# Tuning a minibinder against a cytidyltransferase-like protein

The target was the cytidyltransferase-like domain-containing protein from Candidatus Altarchaeales.

Target sequence: MFKKVVVGGTFNRIHKGHDDLLKTTFNIGEYVYIGLTSDKFANLFRAEKVLEYKKRKENIEKKISALNLQNNYEILKIDDMYGIATLKEDLNAIVVSEETLPRAQEINAIRFKKGLKRLIMVVVPLALKNNKPVSASMM

Starting minibinder: MSKEEIIEEAARLLRENGYSEEDVEAVASIARNPNVEVEFEEVGEGEEEVYEPVEAIVLEDGVRLVRIRLSDGSSIQFEAENRR

Co-folded model of the target and the binder:
Amino acid sequence: MFKKVVVGGTFNRIHKGHDDLLKTTFNIGEYVYIGLTSDKFANLFRAEKVLEYKKRKENIEKKISALNLQNNYEILKIDDMYGIATLKEDLNAIVVSEETLPRAQEINAIRFKKGLKRLIMVVVPLALKNNKPVSASMM
Amino acid sequence: MSKEEIIEEAARLLRENGYSEEDVEAVASIARNPNVEVEFEEVGEGEEEVYEPVEAIVLEDGVRLVRIRLSDGSSIQFEAENRR
Repeated sequence: MFKKVVVGGTFNRIHKGHDDLLKTTFNIGEYVYIGLTSDKFANLFRAEKVLEYKKRKENIEKKISALNLQNNYEILKIDDMYGIATLKEDLNAIVVSEETLPRAQEINAIRFKKGLKRLIMVVVPLALKNNKPVSASMM
Repeated sequence: MSKEEIIEEAARLLRENGYSEEDVEAVASIARNPNVEVEFEEVGEGEEEVYEPVEAIVLEDGVRLVRIRLSDGSSIQFEAENRR
């Protein structure tokens, strides 16, 4: 397992994709940091307002409990797409979806310029899990 | 490449690129899961005659992407420096 793993998101209305992201993160990380976007930052990208931060945090906590994820974790408010991922030296890995992978690469570019170790990127395929985890075109 | 060859190559690249032994062990442990098949690839090796890959990521100078694809559709990826 990785000692310290980070995952970020808005988690406005938790769905199966968030479940898969959380399950993967807690399965591979001994200590989990969850970067949860502030209301101000989350609303920059939406026509409709997100649930308030406190509610989104409560929903994550309830989901972790319902999934029986036992690892130590910490939810941190973030005001950008990077959070602690560009600041905390002792992180090992970041968990992202295929859609957010480019952001992990930006984080690693920033970490590299700061002299921090680059993170291992674990990518969860939210769309592929519904039908086939392995592409049929490769067979 | 066999699964064990992939794990050994990933471990070597991780060590060469400043990742810790704990990172190496974590990657190896995930890839050794008997219910998971693995596939190794490198992106950004600079084959201009092949194709501009859709997966090609514009990397910082001297950096390439190493990817271990898992049969559940997930992947473990890390950045490695070019030796040239």

All structures and outcomes here were computed by a model that predicts and rates interfaces, and none was confirmed by experiment.

## Around the target's Ile120 strand

The first mutant put valine in place of Leu14, which reached from the binder's first helix to rest against target Ile120. Predicted binding was reduced, so the starting design remained the running best. Valine only grazed that isoleucine, suggesting that the shorter side chain could not maintain the hydrophobic contact.

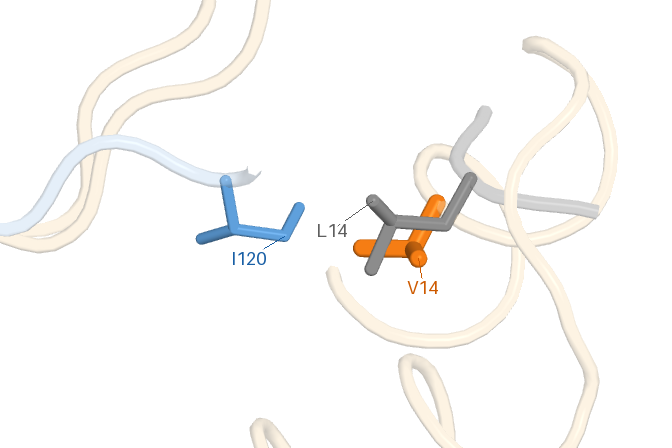
Valine in place of binder Leu14 near target Ile120, with the old side chain gray, the new one orange and the target blue. These views use one predicted model apiece and draw its polar contacts as dashes; the discussion ignores those that don't recur across predictions.

Next came valine in place of Ile57 and isoleucine in place of Gly73. Ile57, on the binder's third strand, had leaned on target Gln105, while Gly73, on the fifth, had brushed target Pro125. The pair made a poorer predicted binder. Neither new residue held a consistent contact, and the binder adopted a different pose. Lost reach at 57 or lost backbone freedom at 73 could have been responsible.

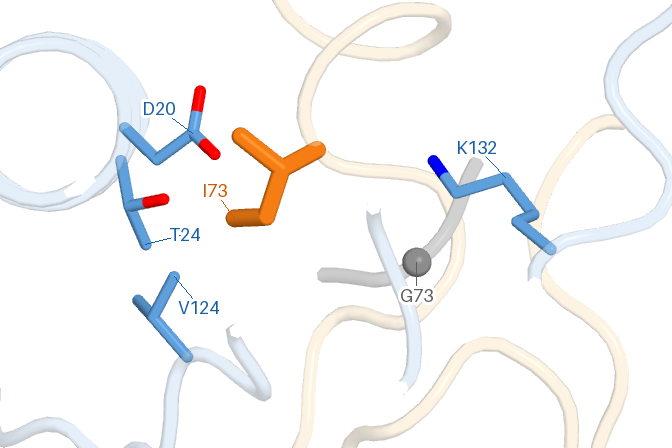
Isoleucine in place of Gly73, with the old binder laid onto the new pose near target Asp20, Thr24, Val124 and Lys132.

Asparagine was then tried in place of Glu79, a fifth-strand residue that formed a salt bridge with target Arg118. Predicted binding was essentially unchanged, and the mutation was not kept. Asn79 still lay against the arginine and hydrogen-bonded to target Asn108, while binder Glu55 gained a salt bridge to target Arg103. These gains may have offset the lost charge pair.

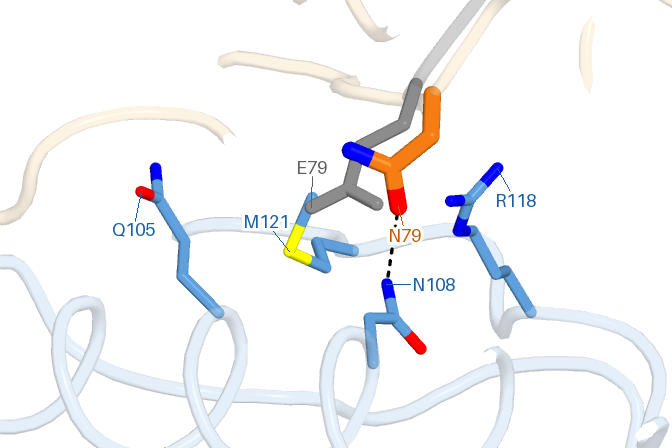
Asparagine in place of Glu79, with target Gln105, Asn108, Arg118 and Met121.

Another mutant combined tryptophan in place of Tyr19 with tyrosine in place of Asp23. Tyr19, in the loop between the binder's helices, had touched target Arg118 and Ile120. Asp23, on the second helix, had a hydrogen bond to target Asn92, a salt bridge to target Lys117 and contact with target Ile120. Computed binding went down. Both new rings found partners, but the binder shifted, and its Gln77 and Glu79 no longer nestled against target Met121 and Arg118. Accommodating the extra bulk may have disturbed the fifth strand.

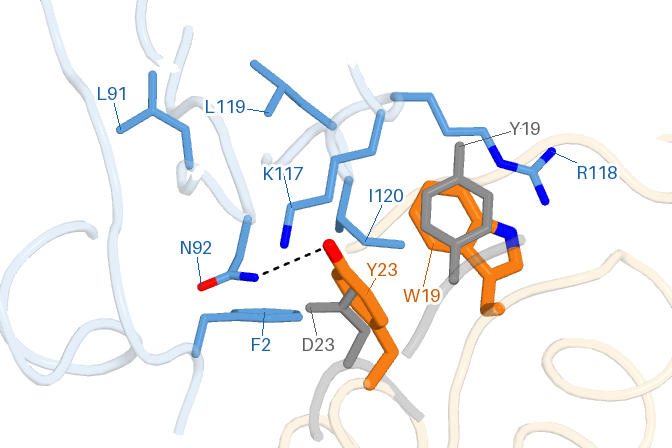
Tryptophan in place of Tyr19 and tyrosine in place of Asp23, with target Phe2, Asn92 and Lys117 through Ile120.

## The second helix and its neighboring loop

Aspartate in place of Ile30 was paired with asparagine in place of Ser74. Ile30, on the second helix, had sat against target Phe2 and Ile28, while Ser74, on the fifth strand, had skimmed target Val123, Val124 and Pro125. Predicted binding was far weaker. Asn74 hydrogen-bonded to target Thr24, but Asp30 hardly engaged the target. Putting a charge against a hydrophobic patch was the likely cost, although neither mutation was tested alone.

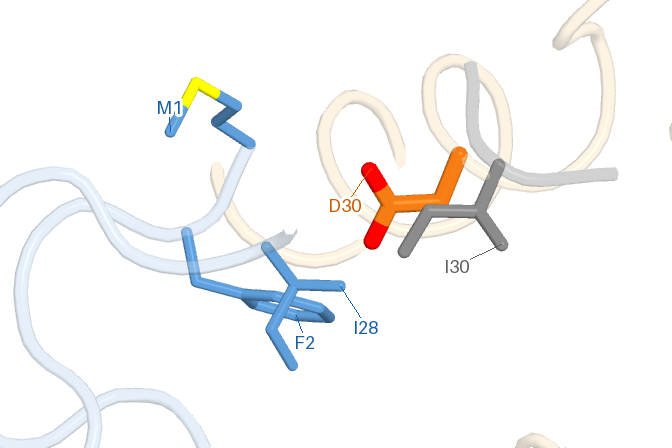
Aspartate in place of Ile30, with target Met1, Phe2 and Ile28.

One helical turn away, leucine went in place of Ala26, whose methyl group lay against target Met1 and Phe2. Computed binding went down sharply. Leucine touched the same residues, but binder Val27 and Ile30 came away from target Phe2, and Ile30 also left target Ile28. The larger side chain probably propped the helix off the surface.

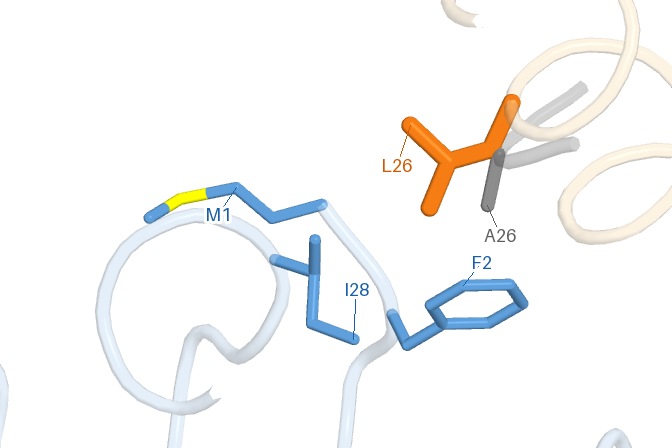
Leucine in place of Ala26, with target Met1, Phe2 and Ile28.

In the loop, glutamate in place of Tyr19 removed the ring that had rested on target Arg118 and Ile120. Predicted binding stayed about level, and the starting design remained the running best. Glu19 formed a salt bridge with target Lys117, apparently an even trade of aromatic contact for charge attraction.

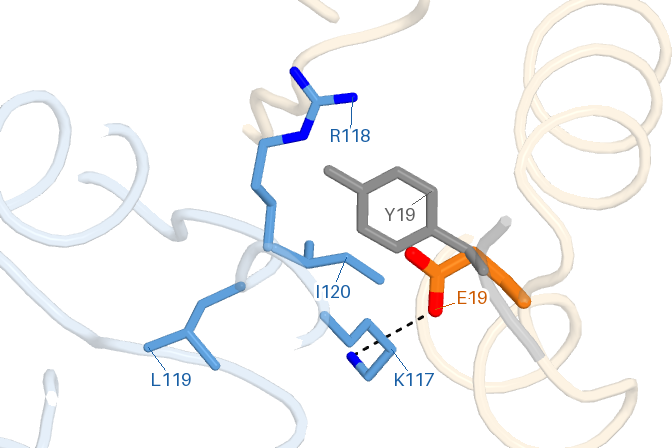
Glutamate in place of Tyr19, with target Lys117, Arg118, Leu119 and Ile120.

The next mutant had lysine in place of Ala26, beside target Met1 and Phe2, and leucine in place of Ile57, beside target Gln105. The combination was expected to reduce affinity. Lys26 hydrogen-bonded to the backbone of target Met1, and Leu57 moved onto target Ala109 and Lys113, but binder Val27 again lost target Phe2. Crowding at 26 was a plausible cause, though Leu57 may also have mattered.

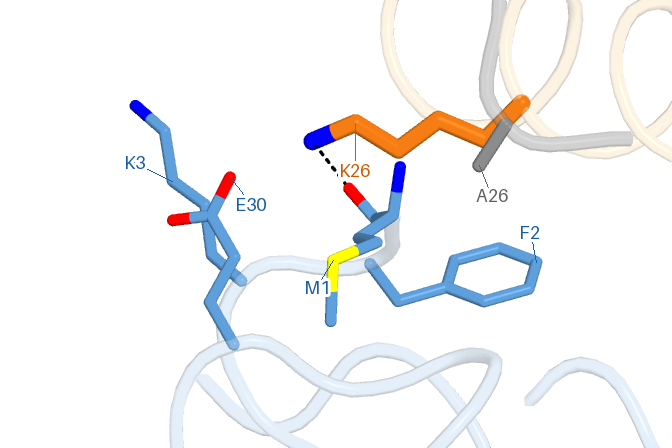
Lysine in place of Ala26, with target Met1, Phe2, Lys3 and Glu30.

## The fifth strand and the Asp23 site

Leucine was tried in place of Ser74, the small polar residue that only brushed target Val123, Val124 and Pro125. Predicted binding improved, and this mutant became the running best. Leu74 settled against target Thr24, Val122 and Val124. Its longer, nonpolar side chain probably covered a hydrophobic surface that serine had left open.

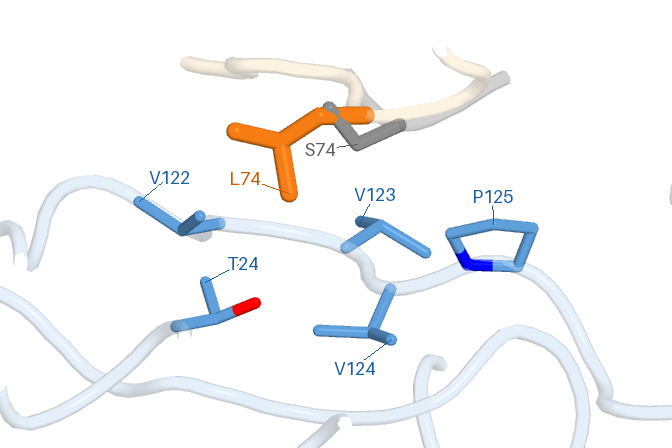
Leucine in place of Ser74, with target Thr24 and Val122 through Pro125.

With Leu74 carried forward, tryptophan went in place of Asp23, the partner of target Asn92, Lys117 and Ile120. Computed binding hardly moved, so aspartate stayed. The ring lay against those same residues without the hydrogen bond or salt bridge. Broad surface contact seemed able to substitute for polar bonds here.

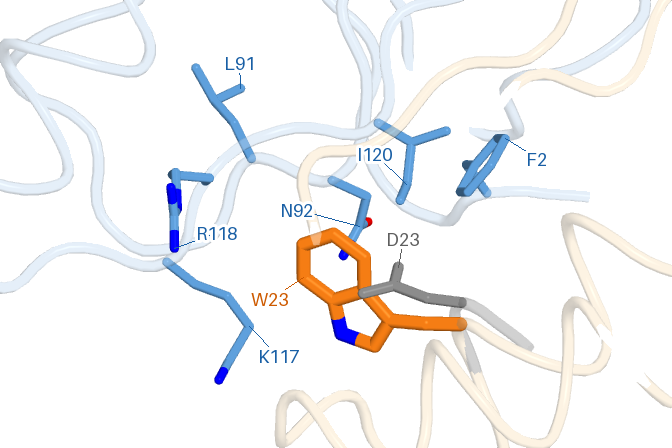
Tryptophan in place of Asp23, with target Phe2, Asn92, Lys117 and Ile120.

Isoleucine in place of Val58 came together with alanine in place of Ser75. Val58, on the third strand, had no lasting target contact, whereas Ser75, on the fifth, shared a backbone hydrogen bond with target Val123. Predicted binding was about the same, and neither mutation was kept. Ile58 remained uninvolved and Ala75 preserved the bond, as one might expect of an interaction that does not use the side chain.

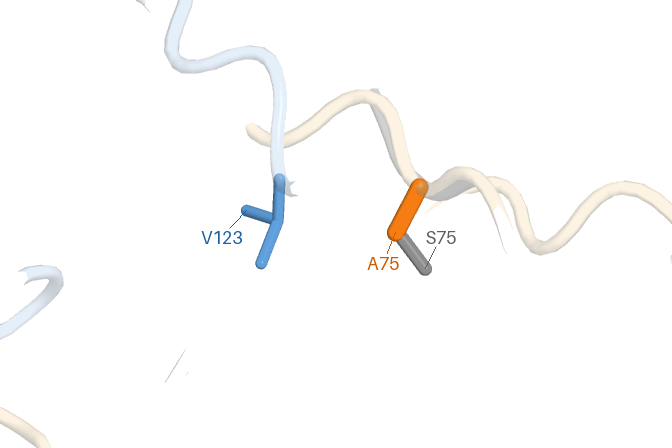
Alanine in place of Ser75, with target Val123.

Serine in place of Asp23 was then combined with aspartate in place of Gly73. Asp23 had engaged target Asn92, Lys117 and Ile120, and Gly73 had grazed target Val123 and Pro125. This was a much poorer predicted binder than the running best. Ser23 bonded to the backbone of target Asn92 but gave up the salt bridge, and Asp73 found no stable partner. The pose shifted, pulling binder Leu74 off target Thr24 and Val124, and binder Ile30 off target Ile28. Both mutants lacking Gly73 had now moved the binder, which cast suspicion on that position without isolating it.

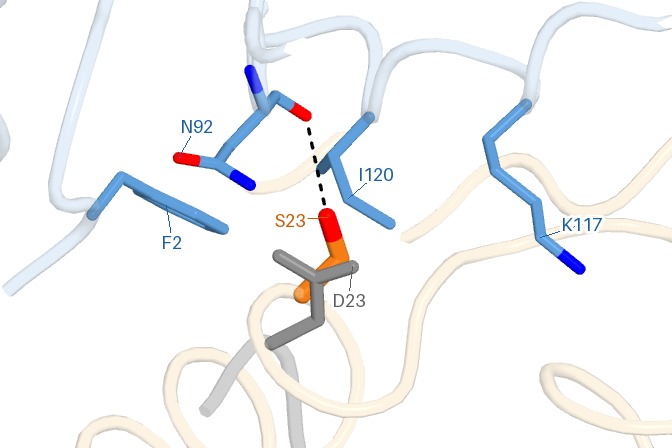
Serine in place of Asp23, with target Phe2, Asn92, Lys117 and Ile120.

## The hydrophobic surface from target Phe2 to Val124

Tryptophan in place of Ile30 was tested with phenylalanine in place of Leu74. Ile30 had covered target Phe2 and Ile28, and Leu74 had covered target Thr24, Val122 and Val124. Predicted binding was weaker. In a shifted pose, Trp30 exchanged target Phe2 for Val122, while Phe74 left target Val122 and reached target Pro125 and Val134. The two rings may have been too bulky to share this surface as the aliphatic side chains had.

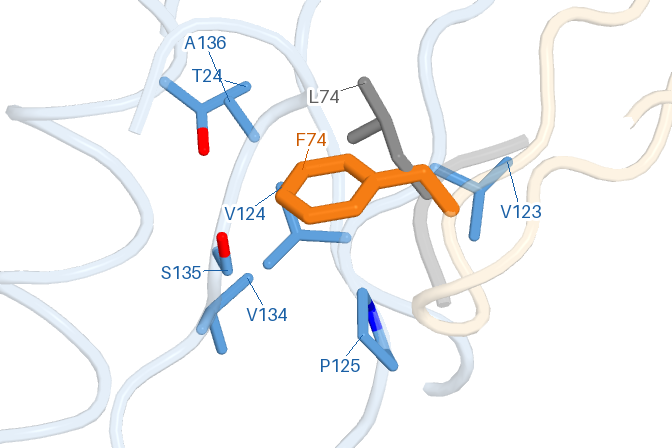
Phenylalanine in place of Leu74, with target Thr24, Val124, Pro125 and Val134.

Lysine in place of Ala26 returned on its own, at the site facing target Met1 and Phe2. Predicted binding was greatly reduced. Lysine kept those neighbors, but the binder shifted and its Gln77 lost contact with target Val123. With leucine and lysine each costly alone, size looked a better explanation than charge.

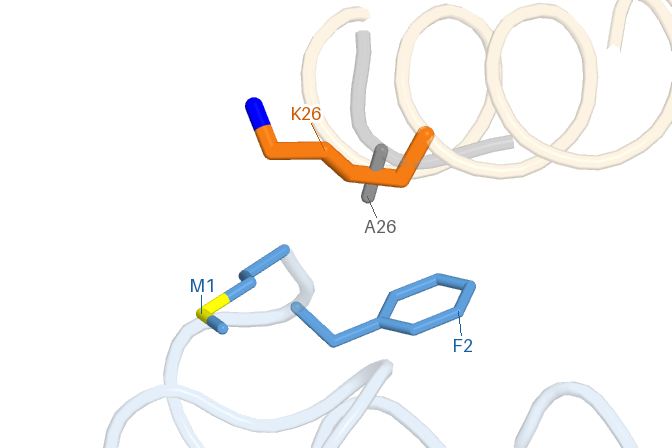
Lysine in place of Ala26, with target Met1 and Phe2.

Another mutant joined leucine in place of Ala26, against target Met1 and Phe2, with phenylalanine in place of Glu79, the salt-bridge partner of target Arg118. Computed binding fell steeply. Phe79 spread across target Gln105, Asn108, Arg118 and Met121, yet the pose shifted and binder Val27 and Ile30 lost target Phe2. This echoed Leu26 alone, suggesting that the new aromatic contacts could not make up for a poorly seated helix.

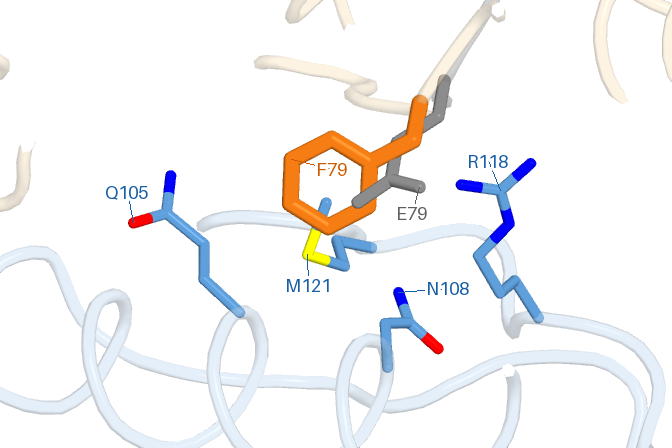
Phenylalanine in place of Glu79, with target Gln105, Asn108, Arg118 and Met121.

## Beside target Lys3 and Arg118

Tyrosine in place of Asn17 was paired with serine in place of Glu22. Asn17, on the first helix, had only glancing contact with target Arg118, while Glu22, on the second, formed a salt bridge with target Lys3. Predicted binding was little changed, and the running best stood. Tyr17 still just grazed the arginine, and Ser22 scarcely reached target Met1 and Lys3. The salt bridge seemed dispensable, as charge pairs exposed to water often are.

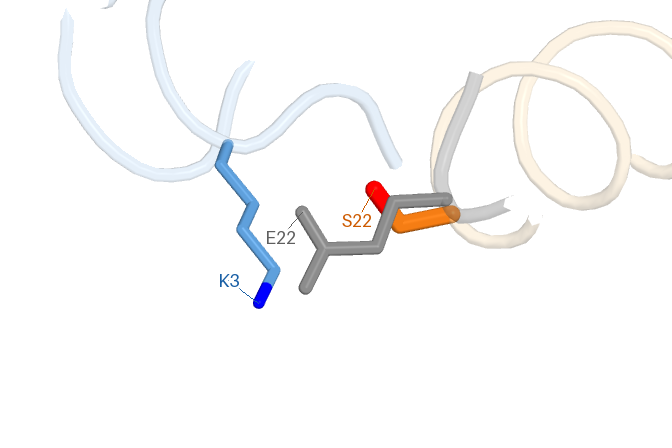
Serine in place of Glu22, with target Lys3.

Lysine in place of Tyr19 was combined with isoleucine in place of Val63. The loop tyrosine had rested on target Arg118 and Ile120, while Val63, on the fourth strand, had no regular target partner. The result was a better predicted binder, and both mutations entered the running best. Lys19 kept contact with target Ile120 and hydrogen-bonded to the backbone of target Arg118, a residue that Ile63 lightly brushed. Elsewhere, binder Tyr51 gained a hydrogen bond to target Gln105, and binder Asp23 lost its salt bridge. Lysine's long nonpolar stem and hydrogen-bonding tip may have suited the site, but the credit could not be assigned to either mutation alone.

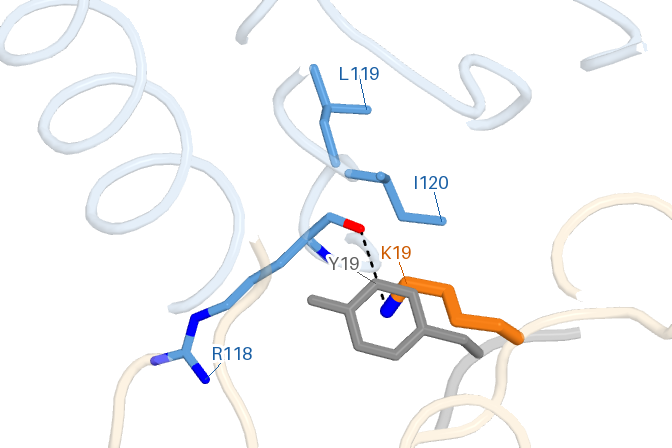
Lysine in place of Tyr19, with target Arg118, Leu119 and Ile120.

## The whole interface

The best design overall carried lysine in place of Tyr19, isoleucine in place of Val63 and leucine in place of Ser74. Its predicted binding was far stronger than the starting design's, and its interface was modelled with confidence.

Final minibinder: MSKEEIIEEAARLLRENGKSEEDVEAVASIARNPNVEVEFEEVGEGEEEVYEPVEAIVLEDGIRLVRIRLSDGLSIQFEAENRR

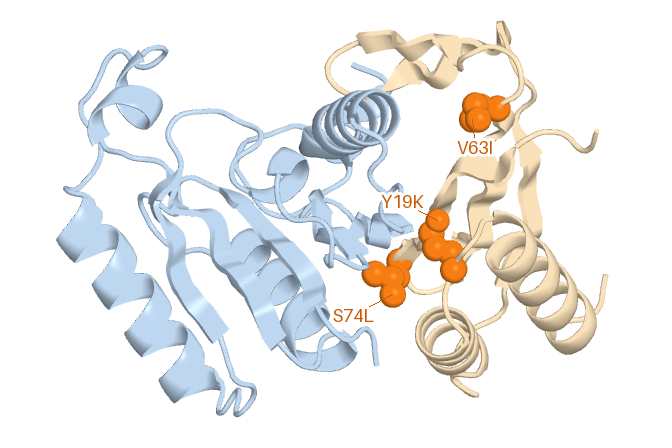
The final complex, with the target pale blue, the binder pale orange and the mutated side chains shown as orange spheres.

The predictions favored a binder that paired a strand with the target and covered the adjoining hydrophobic surface with side chains of well-matched size. Binder positions 75 and 77 supplied backbone hydrogen bonds to target Val123 and Met121, with serine or alanine serving at 75. Leucine at 74, against target Val122 and Val124, was the only gain traced to a single mutation. Leucine was also preferred to valine at 14, facing target Ile120. On the second helix, the favored arrangement kept a small alanine at 26, with Val27 against target Phe2 and Ile30 against target Ile28.

The polar positions were more forgiving. Salt bridges from binder positions 22, 23 and 79 could each be lost with little change in predicted binding. Position 19 accepted tyrosine or glutamate and did best as lysine, in the company of Ile63.

Above all, the predictions argued against a larger residue at 26. With less certainty, because those mutations came in pairs, they also disfavored a negative charge at 30, replacing Gly73, and bulkier aromatic pairs at 19 and 23 or at 30 and 74. Every mutant that moved the binder from its pose was a poorer predicted binder, whatever new contacts it made.